# Reading a nanobody's interface with RelE, substitution by substitution

The target was the bacterial addiction module toxin RelE: MPCTVTIDPNKYIQRFFGKHSQLEADIRHNIQHTLPEIIEHRPHKIKPAYHLKRGNRTILEYKIVVGSHNFRAAYTQDGEQVELFYITSTTIKREFVKELAGTTLVD

The starting binder was this nanobody: QLQLVESGGGLVQAGGSMRLSCAASGFTGDYITGWHRQAPGKQRELVAKILVGLILYDDSVKGRFTISRDNTKNTVYLQMNSLKVEDTAVYYCAADVYDEAGEETYWGQGTQVTVSS

Predicted structure:
């Protein structure tokens, strides 16, 4: 079953894309096409952002690769509905989790 | 203190069914559980896992295997239907515990599943 991926238009997402406007189309394309493929066919790559929760769901992490650029993103999944709600250039997982935990986006 | 104990493995004919159990003790709070398997000469691979609000399966078992959890017994089950010879492996229960410092994975000792033609 194909997932429906939405990107939450919160202030953190808006700030990220403002900073990376030249890559926005490529990043959105990656999120809409590569992430569903991983969810459907490569579940071993699906990893939690440690203990963090959003809406009482485990926050999952996703590494975005576009050209030579790497980003890390956070999403939750409820059945077929995937909500990606945070993207950052912080790629070290422990630092990503610490950064995300400091936002208003997590429980 | 933290333990996972698998049971339910054995010999079964192709096309048959088998249910594995994994009893967990010493775990508190939410944790991620799953089943992995390792066939002779191969790497251990994910079969299924339960996250909070989400269940995931490897493609090779979709529609045939069902993972479930009984929180009152702290037990995770793997119902395996329509078994194939290729499903022959040692099956391991796993639990992933996460905190601010990182993650740790705990493994059971494994239970052999042998599917004969």
């Amino acid at each position: 079953m194909p997932c429906t991926v939405t990107i939450d238009p919160n202030k953190y997402i808006q700030r990220f894309f403002g900073k990376h406007s030249q890559l926005e189309a490529d990043i959105r394309h990656n999120i809409q096409h590569t992430l569903p493929e991983i969810i459907e066919h490569r579940p071993h790559k699906i990893k939690p952002a440690y203990h963090l929760k959003r809406g009482n769901r485990t926050i999952l992490e996703y590494k975005i690769v576009v050209g030579s650029h790497n980003f890390r993103a956070a999403y939750t999944q409820d059945g077929e509905q995937v909500e990606l709600f945070y993207i950052t250039s912080t790629t070290i997982k422990r630092e990503f989790v610490k950064e995300l935990a400091g936002t208003t986006l997590v429980d | 203190q933290l333990q996972l104990v698998e049971s339910g493995g054995g010999l079964v004919q192709a096309g048959g069914s088998m249910r594995l159990s994994c009893a967990a003790s010493g775990f508190t709070g939410d944790y991620i559980t799953g089943w992995h398997r390792q066939a002779p000469g191969k790497q251990r691979e994910l079969v299924a896992k339960i996250l909070v609000g989400l269940i995931l399966y490897d493609d090779s078992v979709k529609g045939r295997f069902t993972i479930s959890r009984d929180n009152t017994k702290n037990t995770v089950y793997l119902q395996m239907n329509s078994l194939k010879v290729e499903d022959t492996a040692v099956y391991y229960c796993a639990a992933d515990v996460y905190d601010e410092a990182g993650e740790e994975t705990y493994w059971g000792q494994g239970t052999q599943v042998t599917v004969s033609s």

The site centered on a RelE loop running through I46, P48, Y50, H51 and K53, which all three of the nanobody's CDR loops touched. The framework met a RelE helix carrying E40, H41, P43 and H44, while CDR3 reached RelE's helical K93 and R94. Residues are numbered sequentially along each chain, without an antibody numbering scheme.

All structures and binding outcomes here were computed, and none was measured. Each variant was built from the best design so far and compared with it, and its substitutions were kept only where stated.

## L51F and Y57R

Pairing L51F with Y57R in CDR2 made predicted binding far weaker. L51 had grazed RelE's T58 and L60, and Y57 its P43. With a bulkier ring at one position and a positive charge at the other, the nanobody could not be placed reliably, and neither change could be singled out.

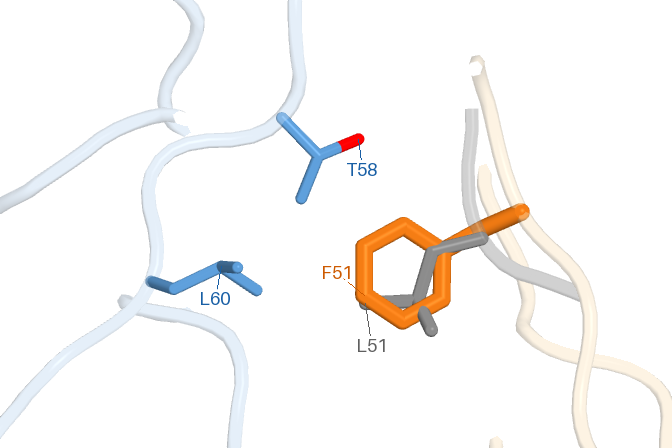
L51F beside RelE's T58 and L60, with the old side chain in gray, the new one in orange and target residues in blue. Only one of the repeated predictions is pictured each time, with dashes for its possible hydrogen bonds; only those that persist from model to model count as bonds in the text.

## A101K and G102V

The CDR3 variant with A101K and G102V underperformed in silico. The backbone of A101 had hydrogen-bonded to RelE's R94, and G102 had brushed its Y50 and R94. Neither replacement held a steady contact, and framework K62 lost its salt bridge to RelE's E40. This turn may suit small residues.

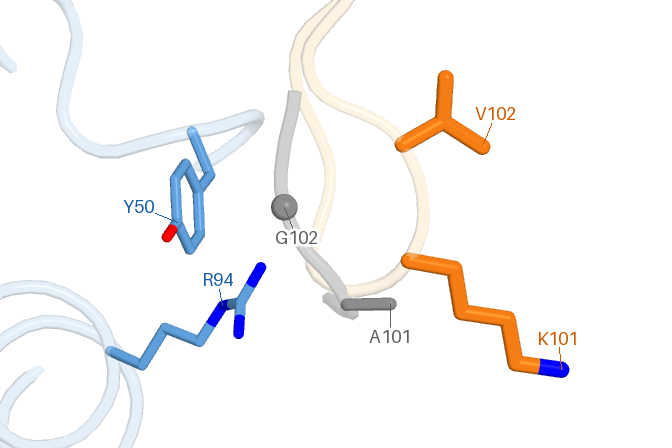
A101K and G102V with RelE's Y50 and R94.

## Y98W and G102M

Predicted affinity decreased sharply with Y98W and G102M. Y98 had rested against RelE's P48, Y50 and H51, with G102 at the edge of the interface. No dependable binding arrangement emerged, perhaps because CDR3 had too little room for the added bulk.

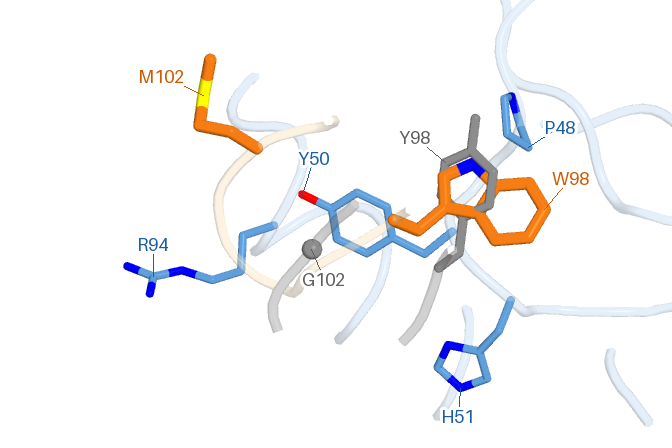
Y98W and G102M near RelE's P48, Y50, H51 and R94.

## L54S and A101W

Combining L54S with A101W gave much weaker predicted binding. Serine shortened the CDR2 side chain that had leaned on RelE's Q77, while tryptophan put a large ring beside the backbone bond to RelE's R94. Either could explain why the modelled complex became uncertain.

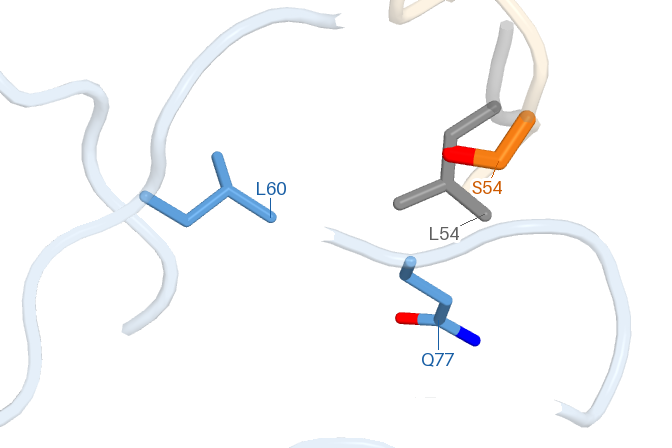
L54S near RelE's L60 and Q77, with the variant laid onto the earlier design's pose.

## I32D and G102V

The variant carrying I32D and G102V underperformed by a wide margin in silico. In CDR1, I32 had made a nonpolar contact with RelE's P48, and the variant had no reliable fit. Burying a charge against proline is usually costly, although valine at 102 may also have contributed.

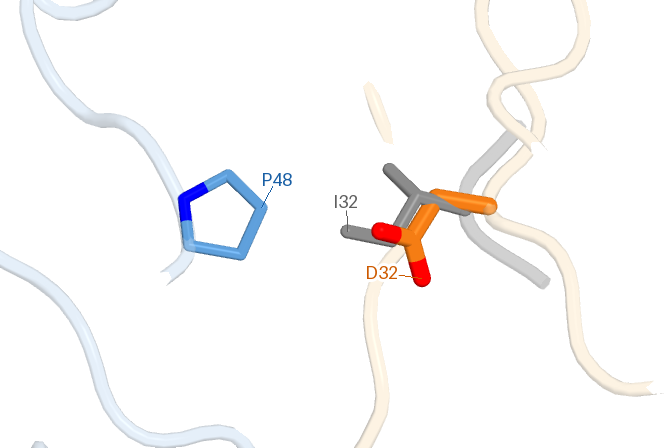
I32D beside RelE's P48, with the variant superimposed on the earlier design's pose.

## D99L

On its own, D99L increased predicted affinity, and this variant became the best design so far. D99 had only skimmed RelE's Y50 and H51, and leucine made no lasting contact, so local contacts did not explain the gain.

The changes lay elsewhere. The nanobody's V52 gained packing against RelE's N56 and backbone hydrogen bonds with its T58. Meanwhile, the nanobody's L46 and L56 lost their packing against RelE's P43, and its K49 lost a hydrogen bond to RelE's I46.

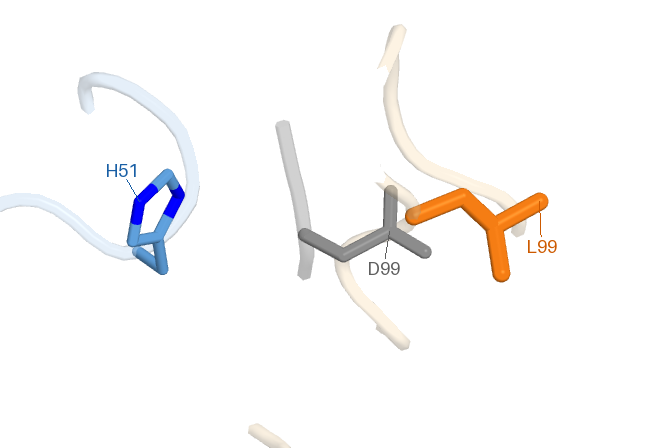
D99L beside RelE's H51.

## Y98Q and G102V

With L99 now in place, Y98Q and G102V weakened predicted binding greatly. Glutamine removed the ring that had lain against RelE's Y50 and H51, and valine replaced a flexible glycine near that same Y50. The nanobody's position became uncertain, plausibly through lost aromatic packing, a strained turn or both.

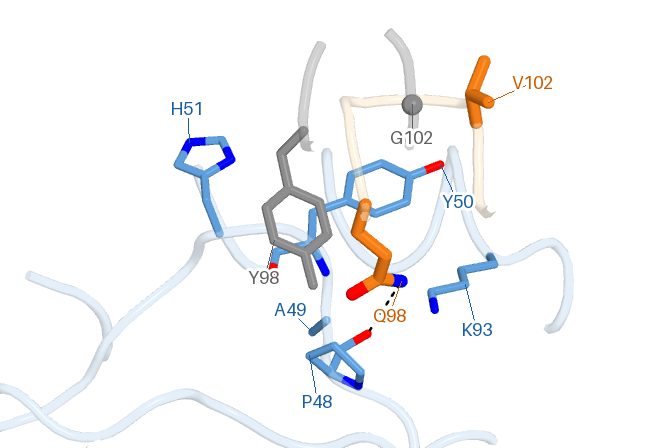
Y98Q and G102V among RelE's P48, Y50, H51 and K93.

## Y98R and E103D

Y98R together with E103D caused a large decrease in predicted affinity. Y98 had contacted RelE's Y50 and H51, while E103 had touched its Y50 and formed a salt bridge with its K93. No trustworthy complex resulted. Aspartate kept the charge but may have lacked the reach, and arginine may have been a poor stand-in for the ring.

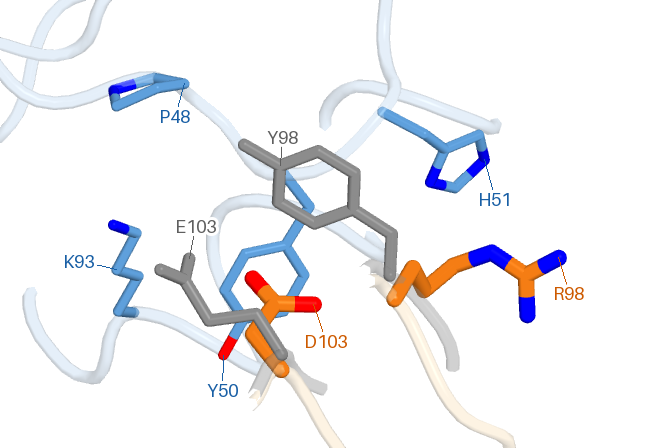
Y98R and E103D with RelE's P48, Y50, H51 and K93, the variant overlaid on the earlier design's pose.

## D30R and E103Q

Predicted binding was far weaker with D30R and E103Q. The salt bridges from D30 to RelE's K53 and from E103 to RelE's K93 disappeared: R30 found no stable partner, and Q103 merely grazed RelE's Y50. The nanobody shifted, and its I32 came off RelE's P48. These target lysines seemed to favor acidic partners.

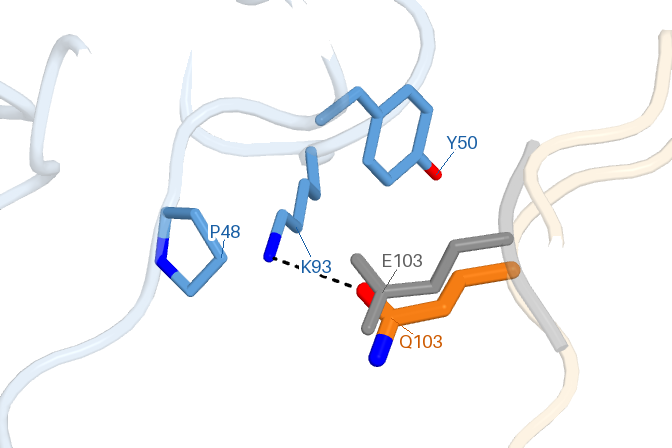
E103Q near RelE's P48, Y50 and K93.

## G53L and A101V

The G53L and A101V variant heavily underperformed in silico. Both original residues had hydrogen-bonded through their backbones, G53 to RelE's R57 and A101 to its R94. Branched side chains may have prevented such close approaches, as the variant could not be docked with confidence.

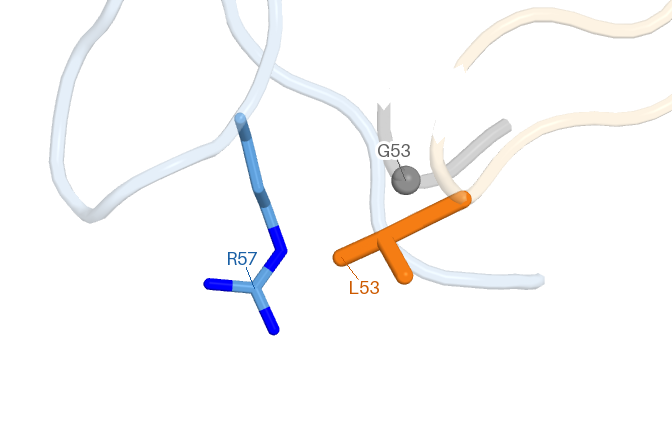
G53L beside RelE's R57.

## D30W and Y98T

Introducing D30W and Y98T decreased predicted affinity steeply. Tryptophan offered no negative charge to RelE's K53, and threonine had much less surface than tyrosine to lay against its Y50 and H51. Either loss might account for the lack of a well-defined complex.

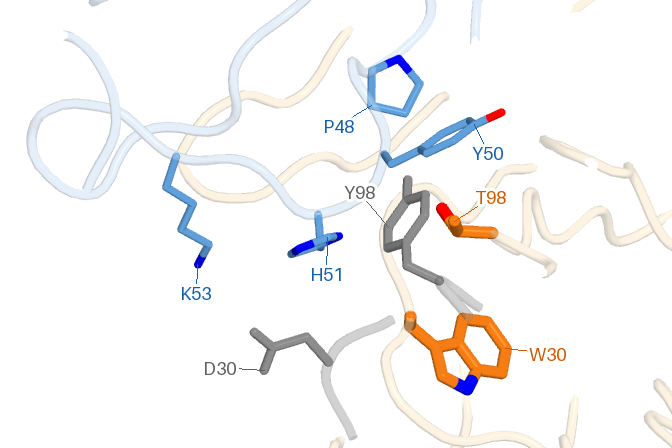
D30W and Y98T with RelE's P48, Y50, H51 and K53.

## D30E and V52G

D30E with V52G produced much weaker predicted binding. Although still acidic, E30 lost the salt bridge to RelE's K53, suggesting that geometry mattered alongside charge. V52 had packed against RelE's K53 and N56 and hydrogen-bonded to its T58, whereas glycine kept only a faint touch on T58.

The nanobody's I32 also lost its packing against RelE's P48. New contacts, including one from the nanobody's Y31 to RelE's H51, evidently did not compensate.

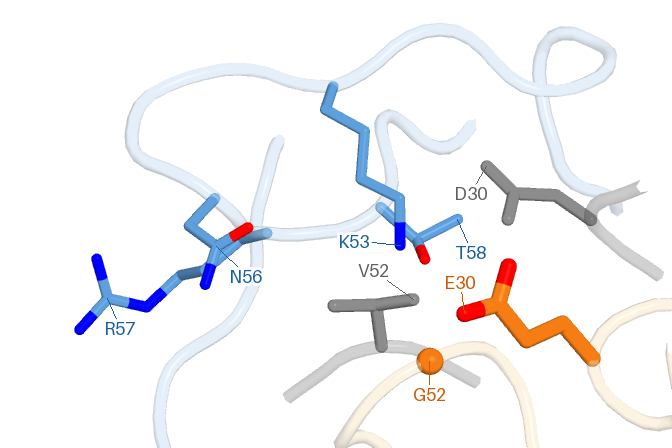
D30E and V52G near RelE's K53, N56, R57 and T58.

## I32F and V52N

The variant with I32F and V52N outperformed the best design so far in silico, and both substitutions were carried forward. F32 kept the contact with RelE's P48, and aromatic rings often sit well against proline. N52 touched RelE's K53, N56 and T58 only lightly, giving up valine's packing and backbone bonds.

Elsewhere, the nanobody's K49 gained hydrogen bonds to the backbone of RelE's P43 and I46, and framework L46 returned to that P43, while the nanobody's G53 lost its bond to RelE's R57. Better seating around RelE's P43 may have helped, but neither substitution was tested alone.

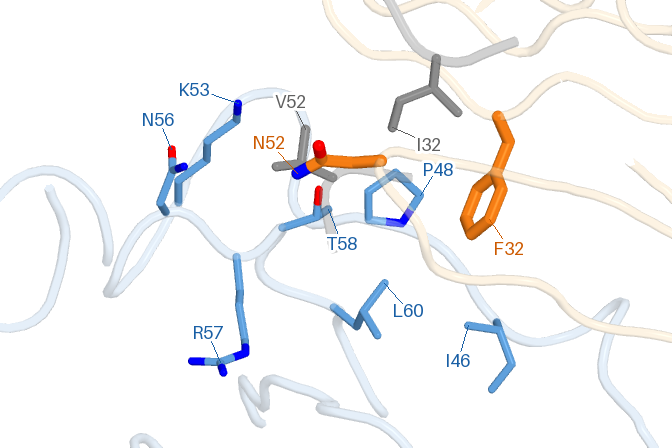
I32F and V52N among RelE's I46, P48, K53, N56, T58 and L60.

## F32W and Y98F

Predicted affinity decreased greatly after F32W and Y98F. Where F32 had sat against RelE's P48, W32 only brushed P48 and L60. F98 still covered RelE's P48, Y50 and H51 but lacked the earlier backbone hydrogen bond to H51. The nanobody's K49, L51 and L54 also lost contacts. Tryptophan may have been too large, though the missing tyrosine hydroxyl could have mattered too.

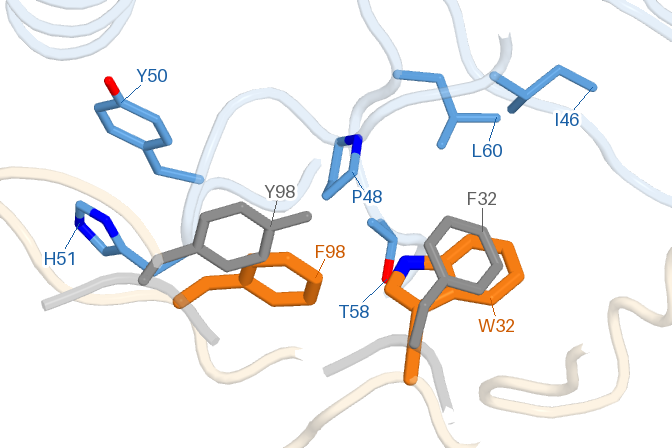
F32W and Y98F with RelE's P48, Y50, H51 and L60.

## L54Q

L54Q alone made predicted binding far weaker. Leucine had nestled against RelE's strand residues L60 and Q77, and glutamine left no convincing fit. Together with the earlier serine variant, this suggested that the patch favored a nonpolar side chain.

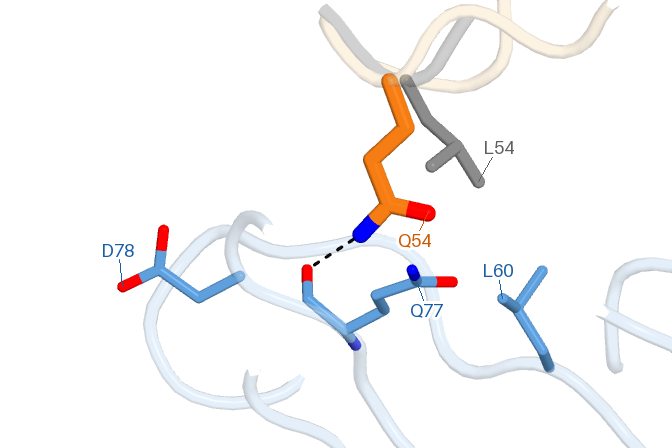
L54Q beside RelE's L60, Q77 and D78.

## D58I and E103L

The combination of D58I and E103L underperformed in silico. The nanobody's position 58 made only glancing contact with RelE's P43 before and after. Leucine at 103 lost both the salt bridge to RelE's K93 and the packing against its Y50, making E103L the likelier cause.

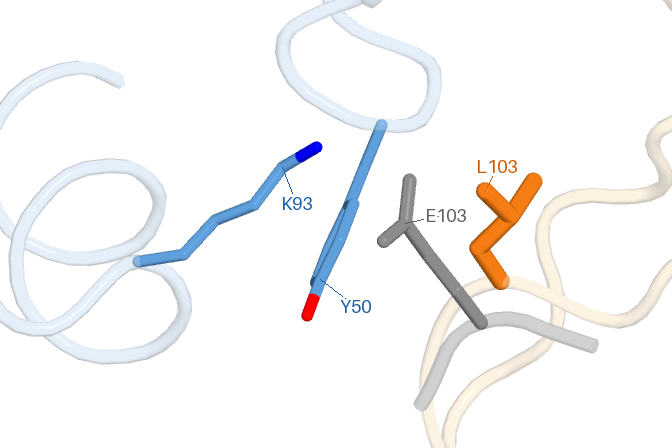
E103L near RelE's Y50 and K93.

## K49Q

The single substitution K49Q brought a steep decrease in predicted affinity. This CDR2 lysine had donated hydrogen bonds to the backbone of RelE's P43 and I46, and without it the nanobody could not be positioned reliably. Glutamine, shorter and neutral, probably served those carbonyl oxygens less well.

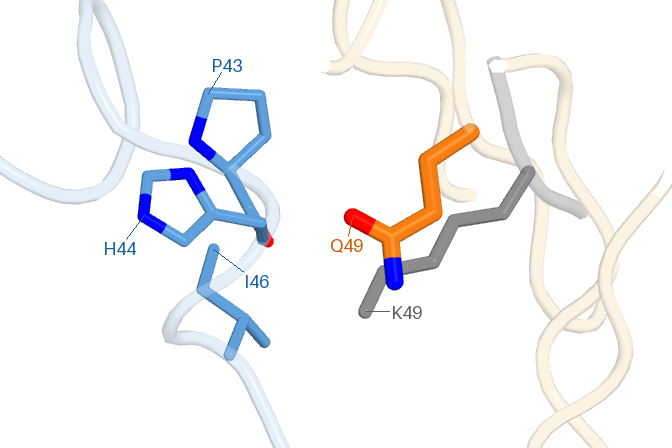
K49Q with RelE's P43, H44 and I46.

## L51I

L51I left predicted binding essentially unchanged and was not kept. Isoleucine preserved leucine's packing against RelE's P48 and T58 and added its L60, while the nanobody's L54 lost contact with that same L60. These and other gains and losses appeared to cancel out.

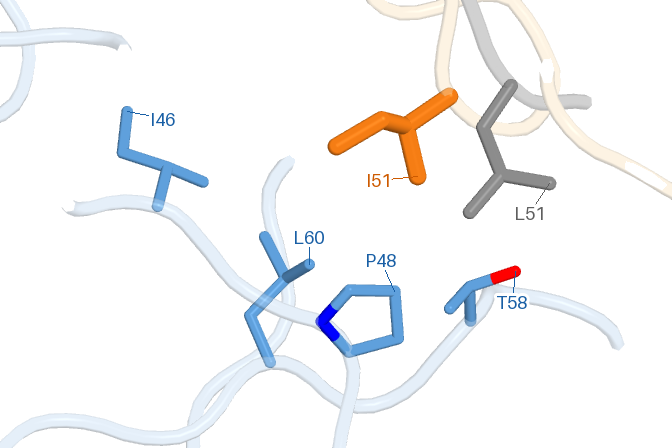
L51I among RelE's I46, P48, T58 and L60.

## I55A and L99D

With I55A and L99D, predicted binding was stronger, and both were kept. Neither isoleucine nor alanine at 55 held a steady contact, and the restored D99 just grazed RelE's Y50 and H51. Packing rearranged nearby: the nanobody's F32 reached RelE's L60, its E100 settled against RelE's Y50, and its Y98 gained RelE's K47 while giving up Y50 and the hydrogen bond to H51.

Because D99L had helped earlier, the gain may have come from I55A, or the preference at 99 may have changed with its surroundings. The contacts did not settle which.

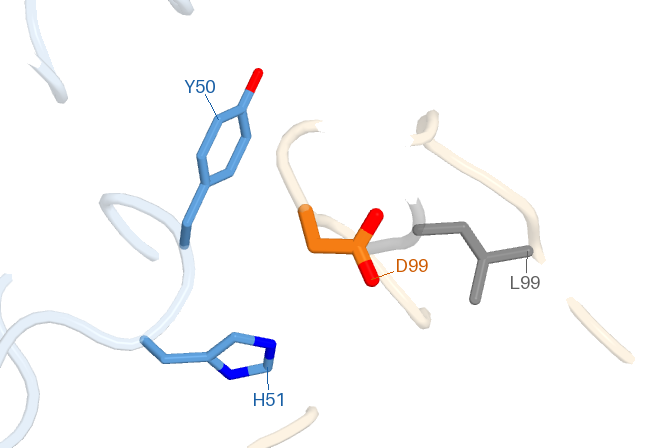
L99D beside RelE's Y50 and H51, with the old binder laid onto the new pose.

## The best design overall

That last variant ranked highest, with this sequence: QLQLVESGGGLVQAGGSMRLSCAASGFTGDYFTGWHRQAPGKQRELVAKILNGLALYDDSVKGRFTISRDNTKNTVYLQMNSLKVEDTAVYYCAADVYDEAGEETYWGQGTQVTVSS

It differed from the start by I32F, V52N and I55A, and far outperformed it in silico. In its confidently modelled interface, F32 lay against RelE's I46, P48 and L60, while N52 hydrogen-bonded to RelE's T58 and the backbone of its N56.

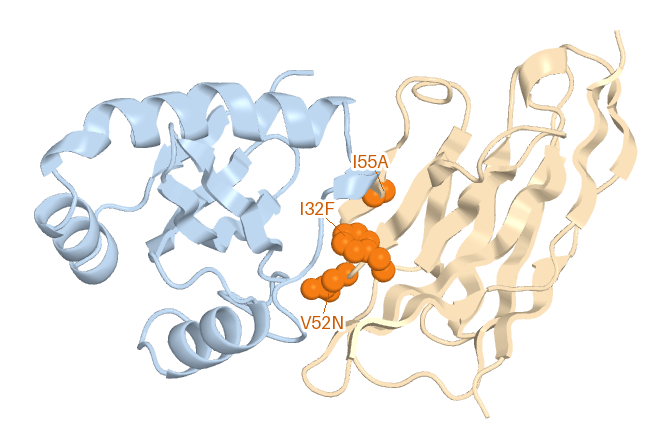
The whole final complex, with RelE in pale blue, the nanobody in pale orange and side chains that differ from the start as orange spheres.

## What RelE wanted from a binder

The predictions favored a nonpolar center: phenylalanine at nanobody position 32 and leucine or isoleucine at 51 over RelE's P48, with leucine at 54 against its Q77. The nanobody's L46 and L56, never varied, covered the area around RelE's P43.

Around that center, they favored polar side chains of particular length and charge. Lysine at 49 served RelE's exposed backbone, aspartate at 30 paired with its K53, glutamate at 103 paired with its K93, and asparagine at 52 bonded to its N56 and T58. Tyrosine at 98 and small residues at 53, 101 and 102 were best left alone, although these were only ever changed in pairs.

The clearest things to avoid were glutamine at 49 or 54, each of which sharply weakened predicted binding by itself. Paired variants also argued against aspartate or tryptophan at 32, glycine at 52, bulk in the CDR3 turn, and removing or resizing the acids that faced RelE's lysines.